Designing a helical minibinder against an archaeal TIGR04076 family protein

The starting design was a 68-residue minibinder that laid its third helix across strands and loops of a TIGR04076 family protein from Archaea, with helix 2 helping at one side. Every structure here, and every gain, loss or tie, was computed rather than measured.

Target: MTFKISIEITDILEEGNCPVGHTVGETFSYPEDRGKICAAAFNAIFPYIRVLESGGSYPFFEDDGNMHKACCPDYKRPVVFKMTRTTI

Starting binder: SLLGELRRLRSQIEGIPTEDARELREGIDEHMRVVEAEGPNPSERSLLKAQSIRNGVPIVVAAHAANN

Predicted structure:
Amino acid sequence: MTFKISIEITDILEEGNCPVGHTVGETFSYPEDRGKICAAAFNAIFPYIRVLESGGSYPFFEDDGNMHKACCPDYKRPVVFKMTRTTI
Amino acid sequence: SLLGELRRLRSQIEGIPTEDARELREGIDEHMRVVEAEGPNPSERSLLKAQSIRNGVPIVVAAHAANN
């Protein structure tokens, strides 16, 4: 079974702008766009991408198991990344 | 528990003298007060912010190690 992983920035949890320029509404395709994501943020979200890509799921959010959200490590202004898996 | 995790994260950087560590300890203390006020069912926002803090601790630890 092959999965497509889409990534969307859905929120910034505090006031201010991401220092590397990420904004709410940006979208990325994994793995094609991984170089466009802040390195610290990508490091934070990558383990979750690997679980979703392997067919696993996180029970953290009430959904059908095809989604997870994770934040960059900038706790003063956390950028929220929503990862969505689609079966191909 | 979320408070228990935040307390453990704070302890990991307790003795680190850098400004980044001091700021992070202050941020953890503030977030613990927020989580205490929410009670036993933390909001999605509080869970996500705690995750951001968890991911930041190793960065602070590594930066201190690099400067020693």

On helix 3, L48 rested against the target's strands, flanked by salt bridges from E44, R45 and K49. The binder's Q51, S52 and N55 hydrogen-bonded to the target's backbone, while its L24, S52 and I53 gathered around target Y75.

The first step combined R45Y and G56H on helix 3. R45 had touched target L13, hydrogen-bonded to its backbone and paired with target E14, while G56 only grazed target P73. Honestly, the double mutant looked like an improvement in the predictions, and it became the running best. Y45 lay against L13 and E14, hydrogen-bonding to the latter, and H56 met target P73 and Y75, bonding to the P73 backbone. Filling the space beside glycine may have helped, though neither substitution was tested alone.

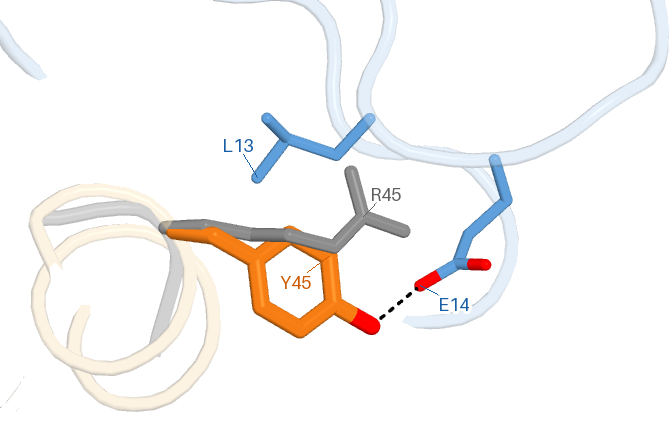
R45Y beside target L13 and E14, with the old side chain gray, the new one orange and target residues blue. These views use one predicted model apiece and draw its polar contacts as dashes; the text counts only contacts that most of the models share.

Next came S52T and I59V. S52 had bonded to the backbone of target C72 and Y75 and nestled against Y75 and P78; I59 had touched target P73. After these substitutions, the binder showed a loss in predicted affinity relative to the running best. T52 lacked the Y75 bond and V59 had no stable contact, so either could have been responsible.

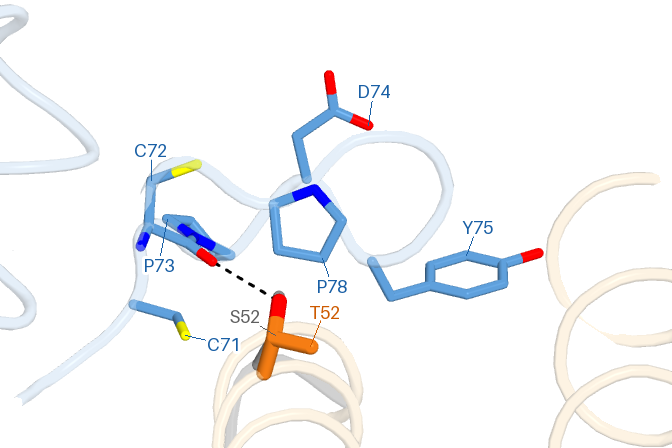
S52T among target C71 through Y75 and P78.

S52N was then examined alone, replacing the same backbone-bonding serine. Predicted binding was diminished by it. N52 bonded to the backbone of target C72 and D74, while binder L24 lost its bond to target Y75 and binder L48 came off target C71. The site seemed too tight to take a larger residue without disturbing its neighbours.

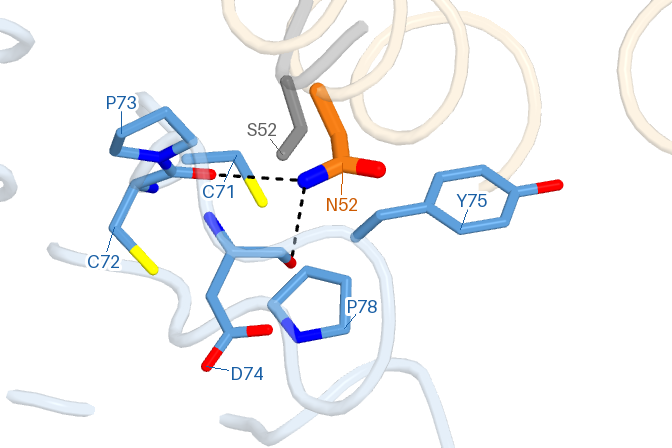
S52N among target C71 through Y75 and P78.

Y45F removed the hydroxyl from the tyrosine bonded to target E14, and L48K replaced the leucine lying on target K69, C71 and V80. This mutant looked like a large step backward computationally, and it could not be placed reliably on the target. A charge on that mostly nonpolar patch was a plausible cause, though the missing hydroxyl may have contributed.

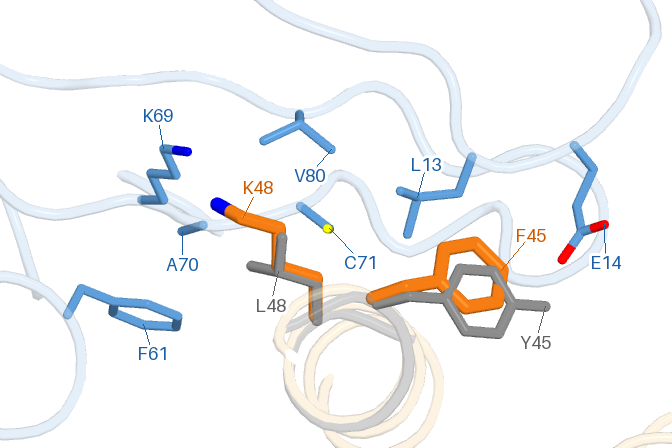
L48K and Y45F laid onto the earlier design's pose, near target L13, E14, K69, C71 and V80.

E44V and I53L followed. Binder E44 had touched target F61 and formed a salt bridge with target K69; I53 had leaned on target Y75. Afterward, predicted affinity was about level with the running best, which stayed unchanged. V44 only brushed F61, and L53 still met Y75, suggesting that this salt bridge was dispensable here.

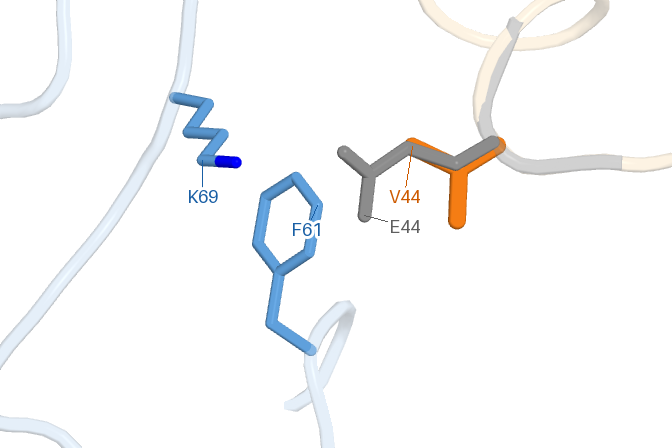
E44V beside target F61 and K69.

K49Q replaced the lysine paired with target E14. Modelled binding was weakened. Q49 hydrogen-bonded to E14 and the backbone of target Y75 and touched target P78, but binder L24 lost its own bond to Y75. Neutral hydrogen bonds apparently could not stand in for the charge pair.

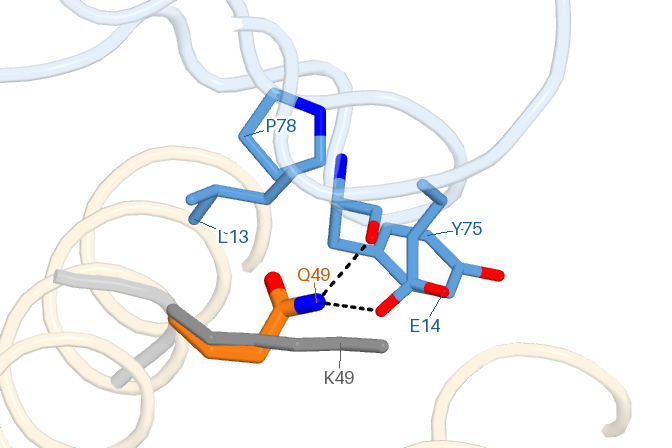
K49Q with target L13, E14, Y75 and P78.

The next step joined E23N, on helix 2, with Y45I. E23 had formed a salt bridge with target K76, and Y45 had covered target L13 and E14. The mutant looked like a setback in the model. N23 kept a backbone bond to target Y75 but lost the bridge, and I45 reached only L13. Either missing polar interaction could have mattered.

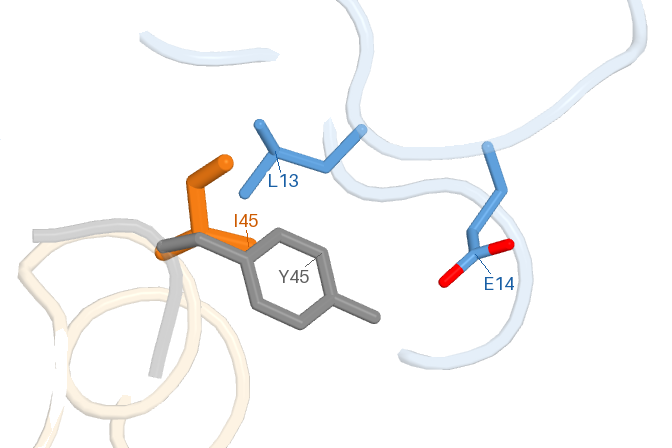
Y45I beside target L13 and E14.

H56Q changed the histidine that touched target P73 and Y75. With it, computed affinity fell below the running best. Q56 kept Y75 but neither touched nor bonded to P73, and binder L48 lost target C71. The histidine ring probably suited this loop by offering a flat surface and a hydrogen bond together.

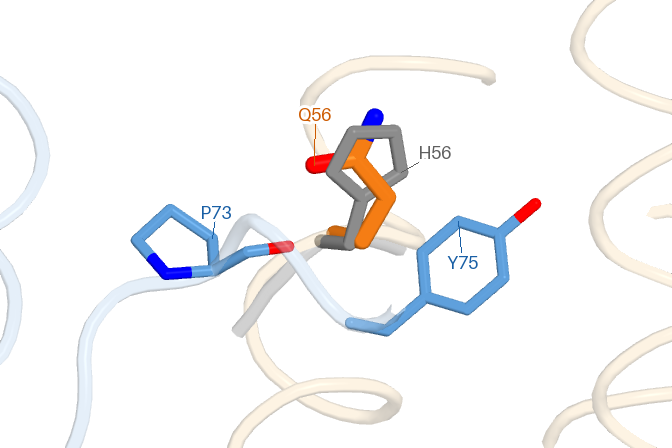
H56Q beside target P73 and Y75.

E5R and G27A were examined together. E5, on helix 1, had no lasting target contact, and G27, on helix 2, scarcely reached target Y75. Predicted binding was enhanced, and both were carried forward. A27 sat against Y75, while R5 stayed off the interface. Binder R54 and N55 picked up hydrogen bonds to target Y48 and the C71 backbone, respectively, although binder L24 lost its bond to Y75. Alanine may have filled a small gap and steadied the helix, but its share could not be separated.

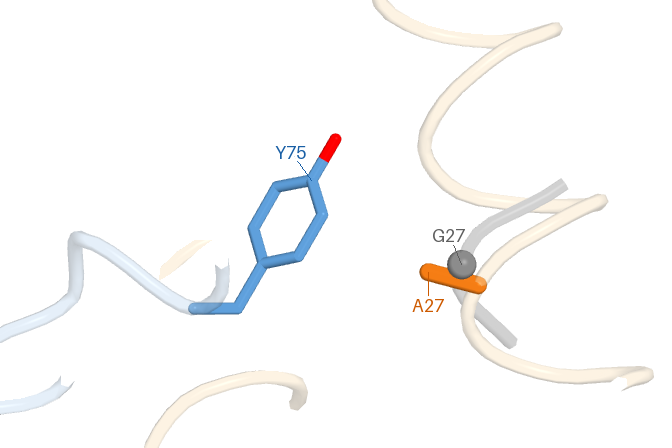
G27A beside target Y75.

L48W and K49D altered both the leucine on the target's strands and the lysine paired with target E14. Frankly, this looked like a major predicted loss, with no dependable binding arrangement. Tryptophan may have been too bulky, and aspartate would be expected to repel E14.

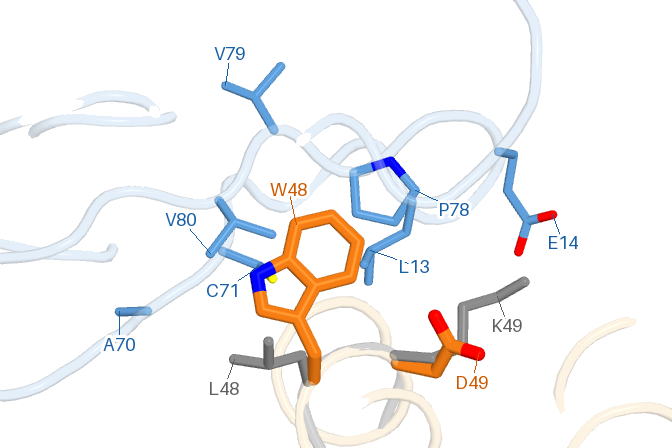
L48W and K49D laid onto the earlier design's pose, near target L13, E14, C71, P78 and V80.

E44I and K49R replaced the binder's salt-bridge partners for target K69 and E14. After the pair, predicted affinity dropped far below the running best. I44 made no steady contact, and R49 bonded to the backbone of target Y75 instead of pairing with E14. Positive charge alone seemed insufficient at position 49, though the isoleucine may have shared the blame.

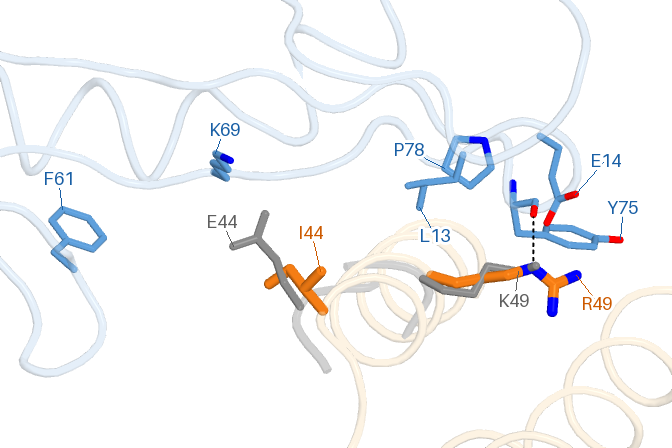
K49R and E44I with target L13, E14, F61, K69, Y75 and P78.

A27I enlarged the alanine against target Y75, while K49L removed the charge facing target E14. Modelled binding was sharply diminished, and no trustworthy placement emerged. Crowding at Y75 and loss of the salt bridge were both reasonable guesses.

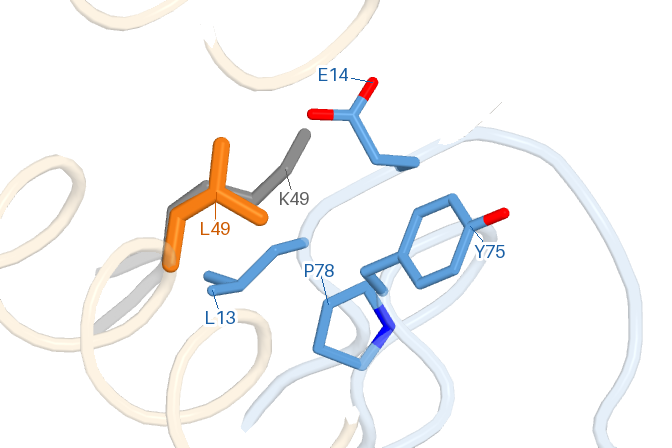
K49L with target L13, E14, Y75 and P78.

Then came Y45N and Q51L. Y45 had engaged target L13 and E14; Q51 had touched target A70 and bonded to the backbone of target C71. The mutant looked like a step backward in the predictions. N45 kept only L13 and L51 only A70, so the lost hydrogen bonds were a likely cost.

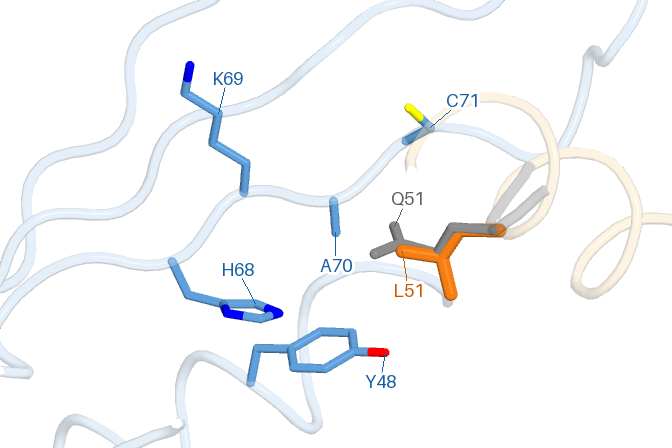
Q51L with target Y48, H68, K69, A70 and C71.

E44F and K49M put nonpolar side chains where the binder had paired with target K69 and E14. The result was a large loss in computed affinity. F44 found no stable partner, M49 lay on target L13 and P78, and binder R54 and N55 lost their hydrogen bonds to the target. The added nonpolar contact apparently did not repay the polar losses.

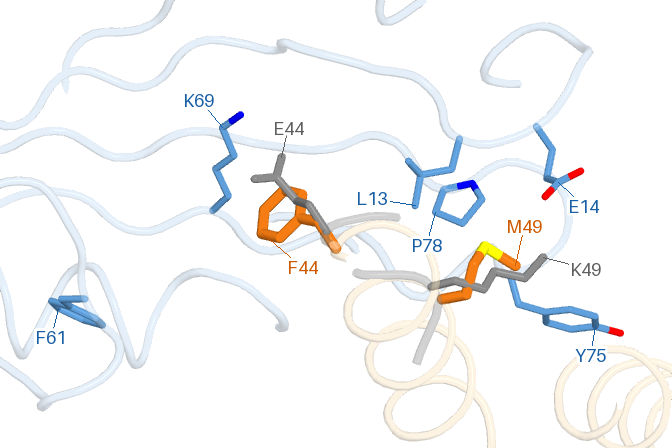
K49M and E44F with target L13, E14, F61, K69, Y75 and P78.

L48Y and S52E were examined next, replacing the leucine over target C71 and V80 and the serine bonded to target C72 and Y75. Predicted binding was greatly reduced, and the binder's position was left uncertain. Both residues grew at seemingly snug sites, and glutamate would also lack serine's ability to donate a hydrogen bond.

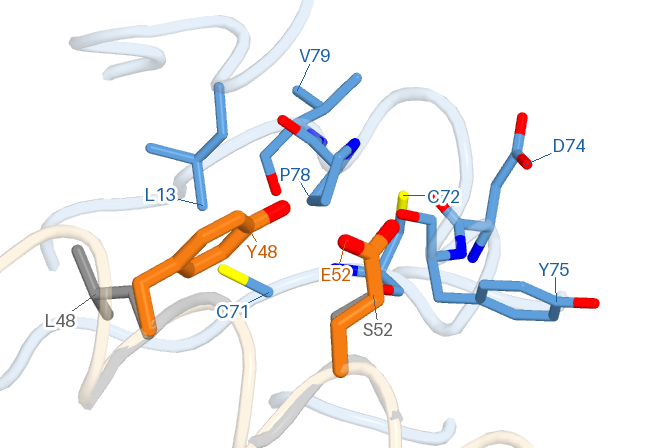
S52E and L48Y laid onto the earlier design's pose, near target C71, C72, D74, Y75 and P78.

A27M lengthened the alanine resting on target Y75. Honestly, it looked like a loss in the model. M27 still touched Y75, but binder I53 no longer did, suggesting that a long side chain disturbed the fit around the ring.

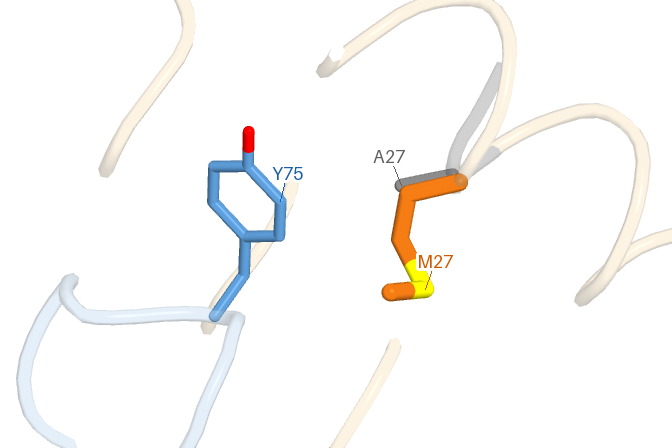
A27M beside target Y75.

E44R reversed the charge of the glutamate paired with target K69, and K49H replaced the lysine paired with target E14. After these substitutions, predicted affinity lay far below that of the running best. R44 found a salt bridge with target E62 but sat close to the similarly charged K69. H49 touched target E14 and P78 and hydrogen-bonded to E14 and the Y75 backbone, while binder Y45 no longer lay against E14. Repulsion from K69 and the missing charge pair with E14 may both have contributed.

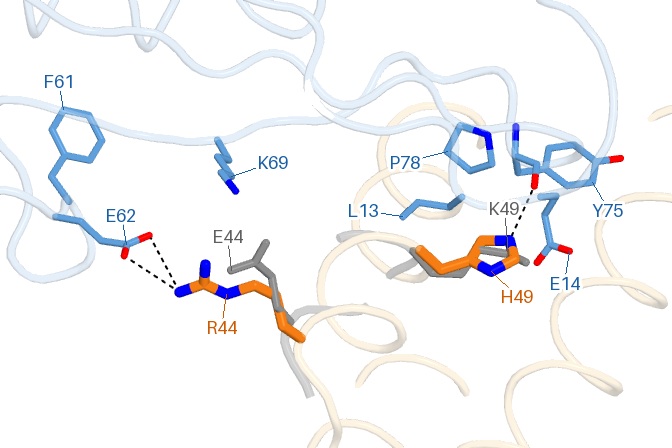
K49H and E44R with target L13, E14, F61, E62, K69, Y75 and P78.

N55S shortened a helix 3 residue that had touched target P73 and bonded to the backbone of target C71. Predicted binding was enhanced by it, and this design became the running best. S55 kept P73 without the hydrogen bond. Binder Q51 gained contact with C71, while binder Y45 and H56 no longer packed against target E14 and P73, respectively. These contacts did not clearly explain the gain.

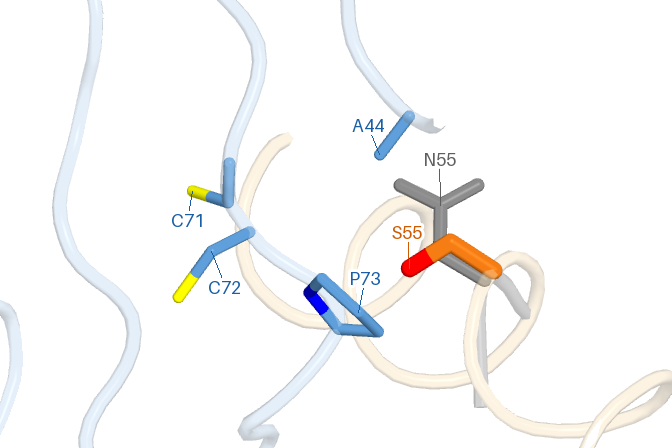
N55S with target A44, C71, C72 and P73.

D20N neutralized a helix 2 aspartate that only skimmed target Y75. The mutant looked like a wash in the predictions and was not carried forward. N20 was just as marginal a contact, although binder H56 settled back against target P73. The charge at this edge of the interface probably mattered little.

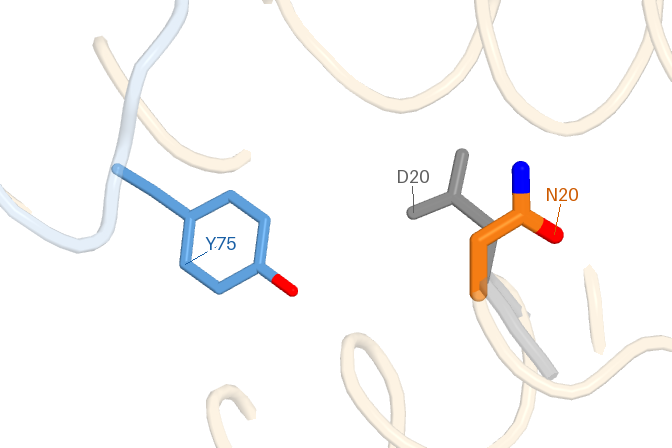
D20N beside target Y75.

The best design overall carried E5R, G27A, R45Y, N55S and G56H. It was predicted to bind far better than the starting design, and its interface was modelled with confidence.

Final binder: SLLGRLRRLRSQIEGIPTEDARELREAIDEHMRVVEAEGPNPSEYSLLKAQSIRSHVPIVVAAHAANN

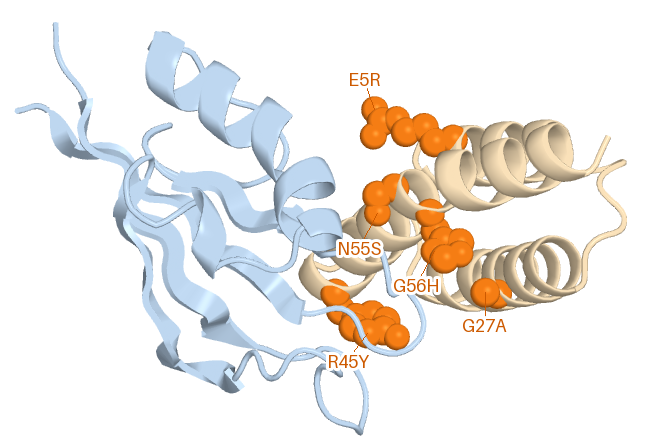
The whole final complex, with the target pale blue, the binder pale orange and the side chains that differ from the start as orange spheres.

Taken together, the predictions favored an interface carried by binder positions 48, 49 and 52 on helix 3. They preferred leucine at 48 over target F61, K69, C71 and V80, lysine at 49 to pair with target E14, and a small serine at 52 to bond to the target's loop backbone. Around that core they favored tyrosine at 45 for target L13 and E14, glutamine at 51 for the target's C71 backbone, serine over asparagine at 55, and histidine at 56 for target P73 and Y75. Helix 2 did best with a compact alanine at 27 against target Y75 and glutamate at 23 facing target K76.

The things to avoid, by the same predictions, were replacing binder K49, enlarging S52 or A27, and putting a charged or bulky aromatic residue at 48, although that position was only ever changed alongside another. There seemed to be more freedom at binder positions 20 and 53, and valine was tolerated at 44.